# A strand, a helix and some acids: questions about one binding site

Q: What chemical problem does this site pose?

A: The target is the dinitrogenase iron-molybdenum cofactor biosynthesis domain-containing protein from Thiomicrorhabdus. Its site asks for several things at once. A strand offers backbone groups that want hydrogen-bonding partners, a helix shows greasy leucine and methionine beside polar asparagine, and nearby loops carry acids. A 77-residue minibinder has to answer all three, using a strand of its own and a helix, called helix 3 below.

Target sequence: MKIAISSIDGKTICGDAGSCQGFLIYEISTNQTIHQTYIELSREQILKNLTTPISDIPDHPLTDINAFITQSIEKELQSRLESDDIKVVKTKDHEPLMALNQIELTCH

Starting binder, the first working design: MSEKELKEILKAFENSVLEIEEEDDNSIVYKVKPGARERLEKVYNEAVEALKNEPGGKKKIYRVKAIYDIVLLLLRQ

Predicted starting complex, target first:
């Protein structure tokens, strides 16, 4: 399970999803570990600049995420992400770890 | 209590339930510490009680709660 969170500073949830260059990536694994990575998109990879679905861009850092958490996202981008089966969560919270608990990311 | 001491309470809670498995410039891997399931509620309550009436403690309690919830999530794996 991989979750992307828009973050300009690599510490808090901030920035608009479509224009944001920075993202915290959380991967929760079955061995009771959590991987936190901070990544920056190239100009061509910034989500509002994409002309095709992310699923058509195999080298995009956000291609294989299951969920996306942000404070601000345009409806058309949200619809595009949801069409790729990415769950989109808007939050007023600034703490990434609190926002992760808003995601029902479980295996039965 | 000083800001430094409040941070030490937060860090002690974090270290009682999580360990850093790997760390580099852009990434950190945390793992649930052995025995965390058995001590989680006790160490959580102790941290909250130590912070709850302190100036500047409220933000740290928020962080303690965030870590508590993540540990619960990881323990369900």
């Amino acid at each position: 399970m991989k979750i992307a969170i828009s973050s300009i500073d690599g510490k808090t949830i901030c920035g608009d999803a479509g224009s944001c260059q920075g993202f915290l990536i959380y991967e929760i694994s079955t061995n009771q570990t959590i991987h936190q990575t901070y990544i920056e998109l190239s100009r061509e990879q910034i989500l509002k600049n994409l002309t095709t679905p992310i699923s058509d861009i195999p080298d995009h850092p956000l291609t294989d995420i299951n969920a996306f958490i942000t404070q601000s996202i345009e409806k058309e981008l949200q619809s595009r992400l949801e069409s790729d089966d990415i769950k989109v969560v808007k939050t007023k919270d600034h703490e990434p770890l609190m926002a992760l608990n808003q995601i029902e990311l479980t295996c039965h | 209590m000083s800001e430094k001491e409040l941070k030490e309470i937060l860090k002690a809670f974090e270290n009682s339930v999580l360990e850093i498995e790997e760390e580099d410039d852009n990434s950190i891997v945390y793992k649930v510490k052995p025995g965390a399931r058995e001590r989680l509620e006790k160490v959580y309550n102790e941290a909250v009680e130590a912070l709850k009436n302190e100036p500047g403690g409220k933000k740290k309690i928020y962080r303690v709660k965030a870590i508590y919830d993540i540990v619960l999530l990881l323990l369900r794996q």

Q: How are the mutants judged?

A: Every structure and every verdict here is computed, and nothing has been measured in a laboratory. Each mutant is compared with the working design, which is replaced only when a mutant is predicted to bind better.

## 1. Arg63Gln

Q: Arg63, on the binder's helix 3, forms a salt bridge with target Glu95. What happens when the mutation Arg63Gln swaps it for a neutral side chain?

A: Predicted binding is reduced, so the working design stays. Gln63 rests on target Met98 instead, and the neighboring binder Tyr62 loses its hydrogen bond to target Asp93. The likely reason is charge: glutamine has none to offer Glu95.

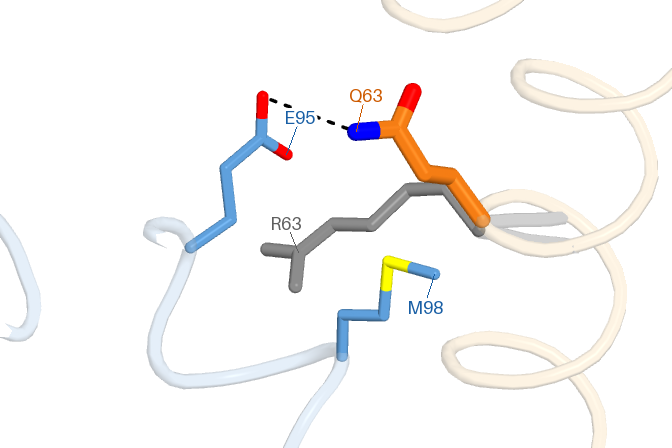
Arg63Gln near target Glu95 and Met98, with the old side chain gray, the new one orange and the target's residues blue. Only one of the repeated predictions is pictured each time, with dashes for its possible hydrogen bonds; the text follows the consensus of the predictions, so the two can differ.

## 2. Ala12Ser + Val29Thr + Lys59Tyr

Q: Binder Val29, on the strand, packs against target His35, while Ala12 and Lys59 have no steady contact with the target. How does the triple mutant compare?

A: It is predicted to improve binding and becomes the working design. Tyr59 now hydrogen-bonds to target Glu95, Thr29 lies lightly against target Thr33, Ile34 and His35, and Ser12 still touches nothing. Tyrosine's polar hydroxyl may suit the acid, but the three mutations arrive together and can't be credited separately.

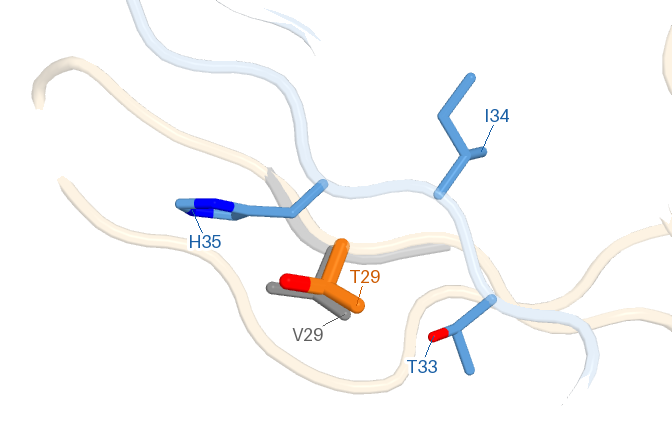
Val29Thr beside target Thr33, Ile34 and His35.

## 3. Lys31Thr + Tyr62Arg + Asp69Asn

Q: Binder Lys31 packs on target Thr33. Tyr62 hydrogen-bonds to target Asp93 and packs on Glu95 and Met98, and Asp69 hydrogen-bonds to target Asn101. What if all three change?

A: Predicted binding is unchanged, and the working design is kept. Arg62 forms a salt bridge with Asp93 and Thr31 a hydrogen bond with Thr33, but Asn69 only grazes Asn101. The new polar contacts may simply offset the lost ones.

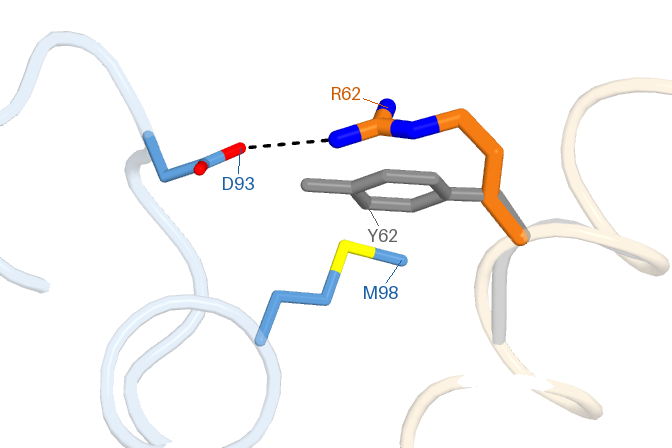
Tyr62Arg near target Asp93 and Met98, with the old binder laid over the new pose.

## 4. Leu18Phe + Asn26Arg + Ala66Thr + Leu73Gln

Q: Binder Asn26 pairs backbone to backbone with target Tyr38. On helix 3, Ala66 packs on target Leu97 and Met98, and Leu73 on Ile28 and Leu105. Leu18 has no steady target contact. What do the four mutations do together?

A: Computed binding goes up, and this mutant is the new working design. Gln73's side chain hydrogen-bonds to the backbone of target Leu105 while still packing there. Thr66 sits against Met98 and Asn101, Arg26 keeps the pairing with Tyr38, and Phe18 stays clear of the target. A polar side chain at 73 probably suits the exposed backbone, though its share of the gain is unknown.

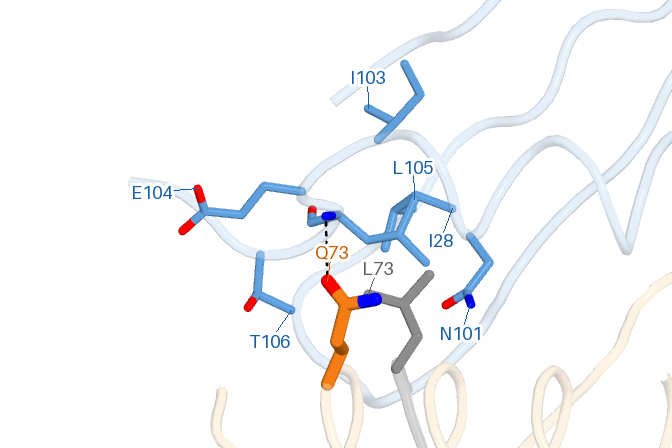
Leu73Gln among target residues including Ile28, Asn101 and Leu105.

## 5. Ser27Tyr + Tyr30Phe + Asp69Glu + Gln77Asn

Q: Binder Ser27 packs on target Thr37. Tyr30 pairs with the backbone of Ile34 and packs on Ile34 and Leu97, while Asp69 brushes Asn101. Gln77 hydrogen-bonds to the backbone of Ser29 and packs on Thr30 and Thr106. Does this set of replacements hold the site?

A: The mutant is computed to be strongly unfavorable, and the working design stands. The prediction settles on no reliable arrangement, so there are no new contacts to interpret. Tyr27, far bulkier than serine, may be crowding the strand, but nothing here isolates it.

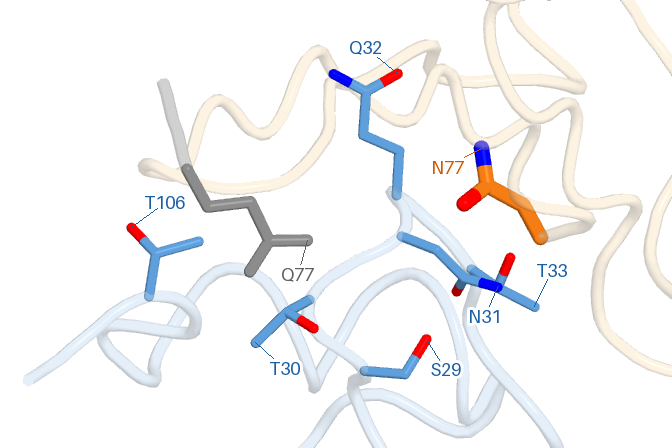
Gln77Asn laid onto the earlier design's pose, near target Ser29, Thr30 and Thr106.

## 6. Glu8Gln + Glu14Met + Ile28Ala + Gln73Lys

Q: Binder Ile28 pairs with the backbone of target Gln36 and packs on its side chain, and Gln73 holds the backbone of Leu105. Glu8 and Glu14 make no steady target contact. What follows from changing all four?

A: Predicted affinity is lower, and the mutant is set aside. Ala28 keeps the backbone pairing but loses the packing. Lys73 reaches the backbone of target Asn101 and Ile103, and Met14 gains contact with Leu97. Alanine's smaller surface may be part of the cost.

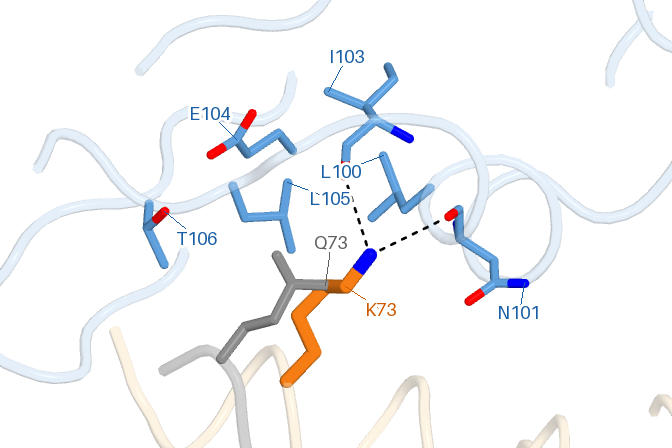
Gln73Lys near target residues including Asn101, Ile103 and Leu105.

## 7. Lys4Arg

Q: Binder Lys4, on the first helix, makes no steady contact with the target. Does arginine matter here?

A: Predicted binding is unchanged, so the working design remains. Arg4 touches nothing on the target either, and the positive charge is the same.

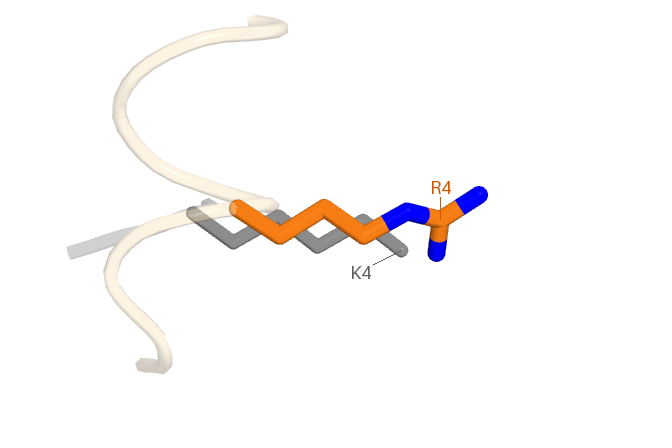
Lys4Arg, with no target residue close enough to be drawn.

## 8. Ile28Leu + Tyr62Phe + Ile70Leu + Leu74Met

Q: These mutations trade one greasy or aromatic side chain for another. Binder Ile28 pairs with and packs on target Gln36, Tyr62 packs on Met98, Ile70 on Asn101 and Leu105, and Leu74 on Gln32 and Ile34. Are the look-alikes equivalent?

A: Together they are predicted to impair binding, and the working design is retained. Leu28 and Phe62 keep their contacts, Met74 adds Thr33, and Leu70 moves to Ile34 and Leu97. Meanwhile, binder Gln73 and Gln77 lose their hydrogen bonds to the target's backbone. Those lost polar contacts may explain the drop.

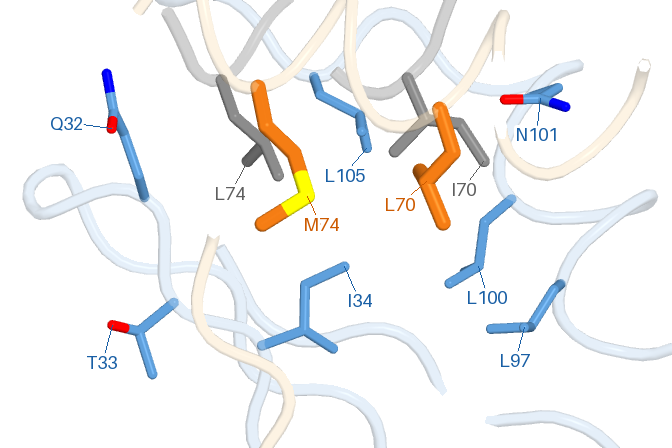
Ile70Leu and Leu74Met near target residues including Ile34, Leu97 and Leu105.

## 9. Arg26Glu + Ser27Leu + Tyr62Trp + Arg63Ser

Q: Binder Arg26 pairs with the backbone of target Tyr38, Ser27 packs on Thr37 and Tyr62 on Met98. Arg63 bridges to Glu95 and packs on Met98. What if all four are replaced?

A: Computed binding goes down sharply, leaving the working design in place. No dependable arrangement emerges, so contacts can't be compared. Two positive charges vanish near an acidic part of the target, and one becomes negative, which plausibly hurts.

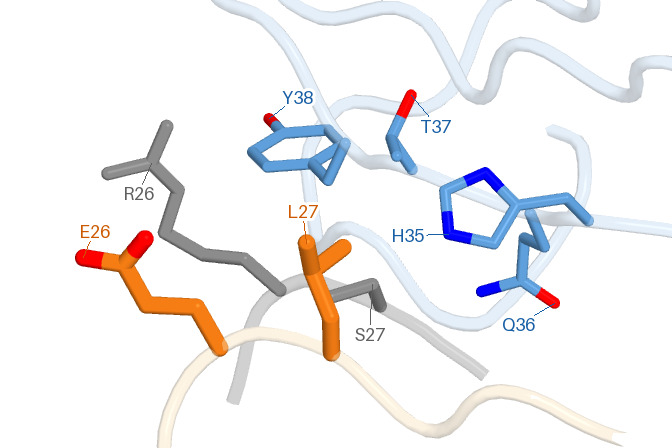
Arg26Glu and Ser27Leu laid onto the earlier design's pose, near target His35, Gln36, Thr37 and Tyr38.

## 10. Glu21Arg

Q: Binder Glu21 sits on the first strand, without steady target contact. What does reversing its charge do?

A: Predicted binding is improved, and Glu21Arg joins the working design. Arg21 makes no steady contact either, so the interface doesn't explain the gain. A longer-range effect of charge, with acids present on the target, is one possibility.

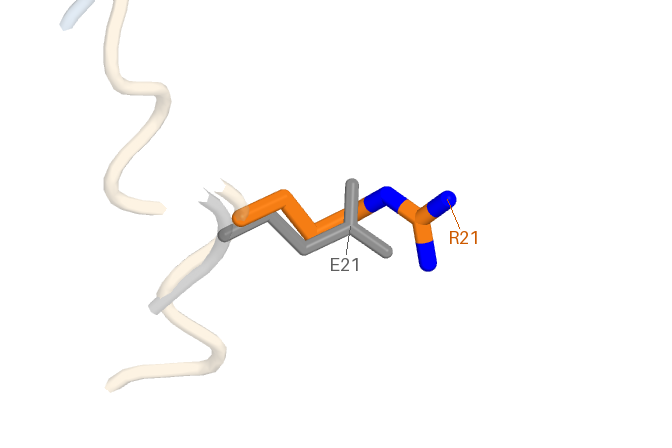
Glu21Arg, with no target residue close enough to be drawn.

## 11. Leu6Lys

Q: Binder Leu6, on the first helix, is also away from the target. Does a charged side chain change anything?

A: No change is predicted, and the working design carries on. Lys6 makes no steady target contact, which fits the flat result.

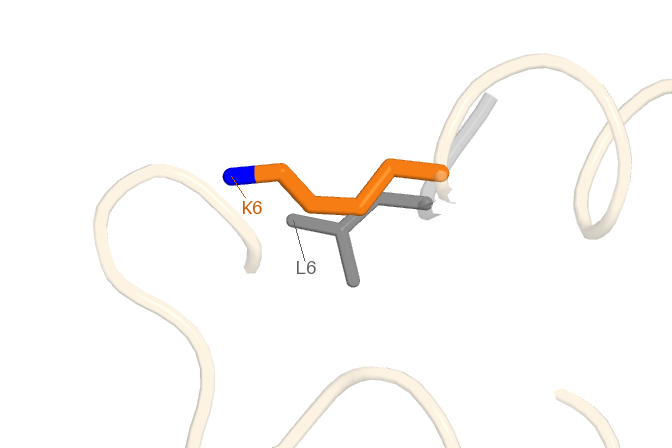
Leu6Lys, with no target residue close enough to be drawn.

## 12. Asn53Asp

Q: Binder Asn53 lies in a loop that doesn't meet the target. Is a negative charge tolerated?

A: It appears so: predicted binding is unchanged, and the working design keeps Asn53. Asp53 has no steady target contact, so little effect is expected.

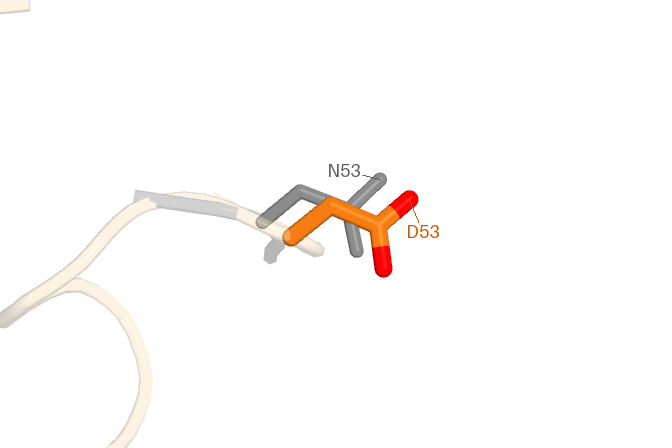
Asn53Asp, with no target residue close enough to be drawn.

## 13. Tyr59Arg

Q: In the working design, binder Tyr59 only skims target Glu95 and Met98. What does arginine do in its place?

A: Predicted affinity is about the same, so Tyr59 stays. Arg59 makes no steady target contact, despite its charge. The tyrosine's light touch probably contributes little.

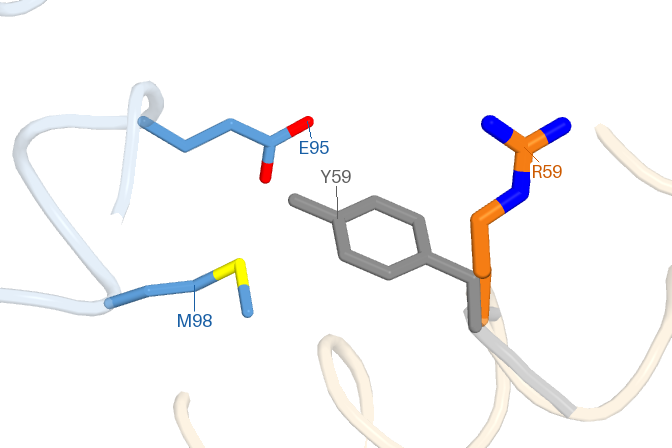
Tyr59Arg near target Glu95 and Met98.

## 14. Glu14Met + Ser27Glu + Lys42Arg

Q: Binder Ser27 lightly touches target Gln36 and Thr37, while Glu14 and Lys42 make no steady contact. What does this triple mutant do?

A: It is computed to be very unfavorable, and the working design is unchanged. Glu27 gains a hydrogen bond to target His35, and Met14 packs on Leu97, yet the whole binder shifts. Thr29 loses its hydrogen bond to His35, and Tyr62 loses Met98. The larger, charged Glu27 may disturb the strand, though the mutations aren't separated.

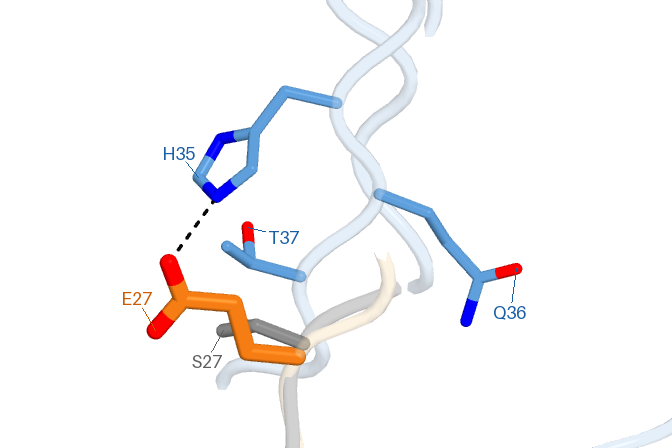
Ser27Glu near target His35, Gln36 and Thr37.

## 15. Arg26Gln + Ser27Met + Leu75Ile + Gln77Val

Q: Binder Arg26 now bridges to target Glu40 as well as pairing with Tyr38. Ser27 and Leu75 touch the target lightly, and Gln77 holds the backbone of Ser29. Can these four be replaced?

A: Predicted affinity is much lower, and the mutant goes no further. The prediction gives no trustworthy arrangement. Gln26 lacks the charge for Glu40, which may contribute.

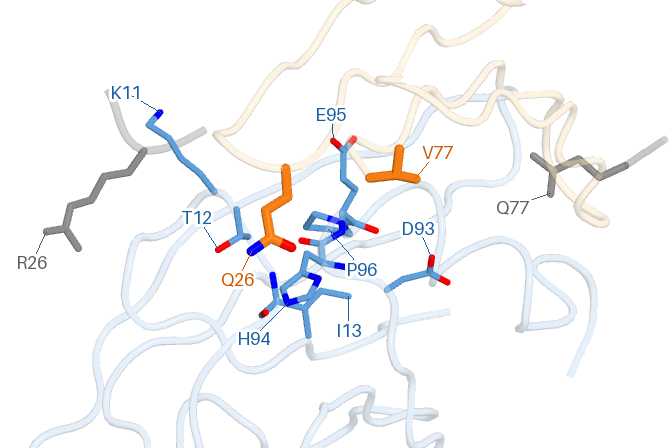
Gln77Val and Arg26Gln laid onto the earlier design's pose, with target residues including Asp93, His94 and Glu95 drawn.

## 16. Arg26Ser + Tyr59Leu + Tyr62Val

Q: Here Arg26, with its bridge to target Glu40, changes alongside Tyr59, which skims Glu95 and Met98, and Tyr62, which packs on Met98. What is the result?

A: Predicted binding is reduced, so the working design holds. Ser26 keeps only the backbone pairing with Tyr38, Val62 barely reaches Met98, and Leu59 touches nothing. Losing the charge opposite Glu40 is a plausible cause, but not an isolated one.

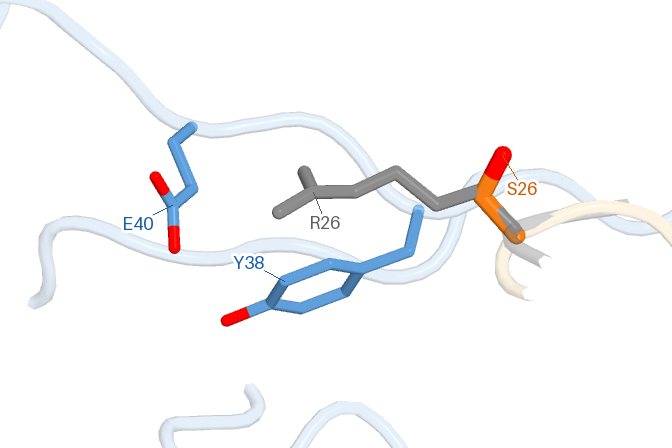
Arg26Ser near target Tyr38 and Glu40.

## 17. Gln77Arg

Q: Binder Gln77 hydrogen-bonds to the backbone of target Ser29 and packs on Thr30 and Thr106. Can arginine take over?

A: This single mutation is predicted to impair binding, and Gln77 remains. Arg77 packs on Thr106 alone. The missing hydrogen bond to Ser29 probably matters.

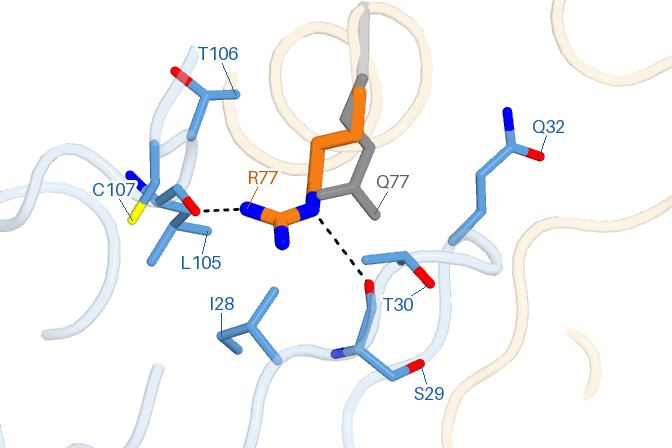
Gln77Arg near target residues including Ser29, Thr30 and Thr106.

## 18. Arg26Met + Ser27Ala + Gln73Tyr + Gln77Leu

Q: Arg26, Gln73 and Gln77 supply polar contacts to target Glu40, Leu105 and Ser29, and Ser27 lightly touches Gln36 and Thr37. What if less polar residues replace all four?

A: Computed binding falls steeply, and the working design survives. The binder adopts a different arrangement: Tyr73 packs on Leu97, Met26 and Leu77 only graze the target, and Ala27 touches nothing. The loss of several polar partners at once is a likely factor.

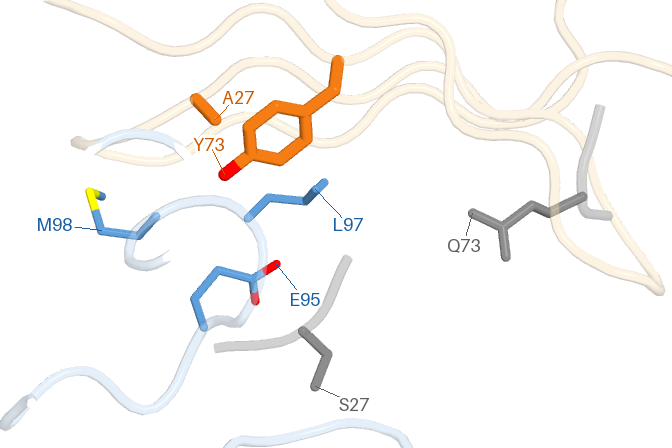
Gln73Tyr and Ser27Ala near target Glu95, Leu97 and Met98, with the old binder laid over the new pose.

## 19. Tyr59Phe + Tyr62Trp + Asp69Asn + Leu74Asp

Q: Binder Leu74 packs on target Gln32 and Ile34, Tyr62 on Met98, and Asp69 hydrogen-bonds to Asn101. Tyr59 skims Glu95 and Met98. How does this combination fare?

A: It is computed to be highly unfavorable, and the working design is not replaced. No reliable arrangement is found. Asp74 puts a negative charge where a greasy side chain met Ile34, a probable but unproven cause.

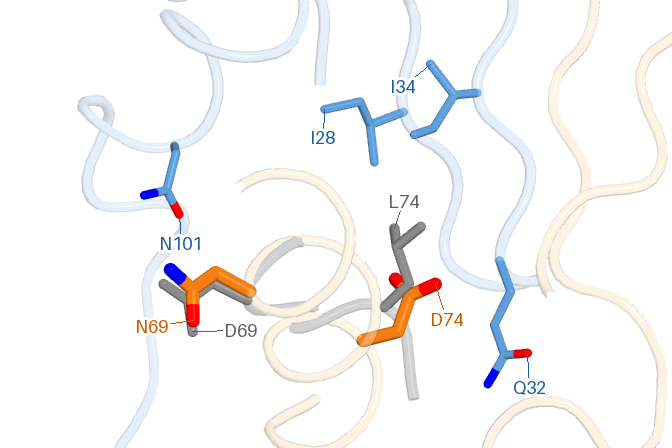
Leu74Asp and Asp69Asn near target Ile28, Gln32, Ile34 and Asn101.

## The best design

Q: Which design comes out on top?

A: It is the working design set by Glu21Arg, which also carries the mutations from the second and fourth mutants. Its predicted binding is far better than the starting design's.

Final binder: MSEKELKEILKSFENSVFEIREEDDRSITYKVKPGARERLEKVYNEAVEALKNEPGGKYKIYRVKTIYDIVLQLLRQ

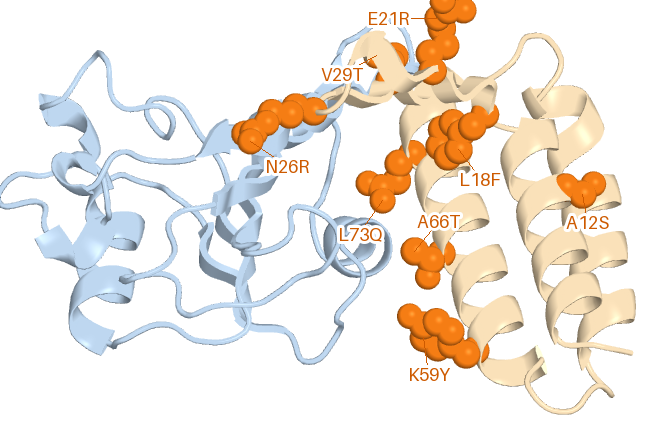
The whole final complex, target pale blue and binder pale orange, with the side chains that differ from the start as orange spheres.

## What this target wants

Q: Which positions carry the interface, and what does each need?

A: The clearest evidence comes from single mutations. The predictions favor arginine at 63, facing target Glu95, and glutamine at 77, holding the backbone of Ser29. They also favor arginine at 21, for reasons the contacts don't show.

Other preferences rest on grouped mutations and are less certain. Arg26 suits target Glu40, and every mutant that replaces it is predicted to be worse. Ser27 is best left alone, since larger, charged and even alanine replacements all appear in strongly unfavorable mutants. Ile28 and Leu74 seem to want their greasy side chains, and Gln73 its polar reach to Leu105. Tyr62 and Asp69 give mixed signals, each having changed once without a predicted loss.

Q: What should a designer avoid?

A: The predictions advise against removing positive charge near target Glu40 and Glu95, placing an acid against Ile34, or giving up side-chain hydrogen bonds to the target's backbone. Positions 4, 6, 53 and 59 tolerate the single mutations tried there, so they offer more freedom.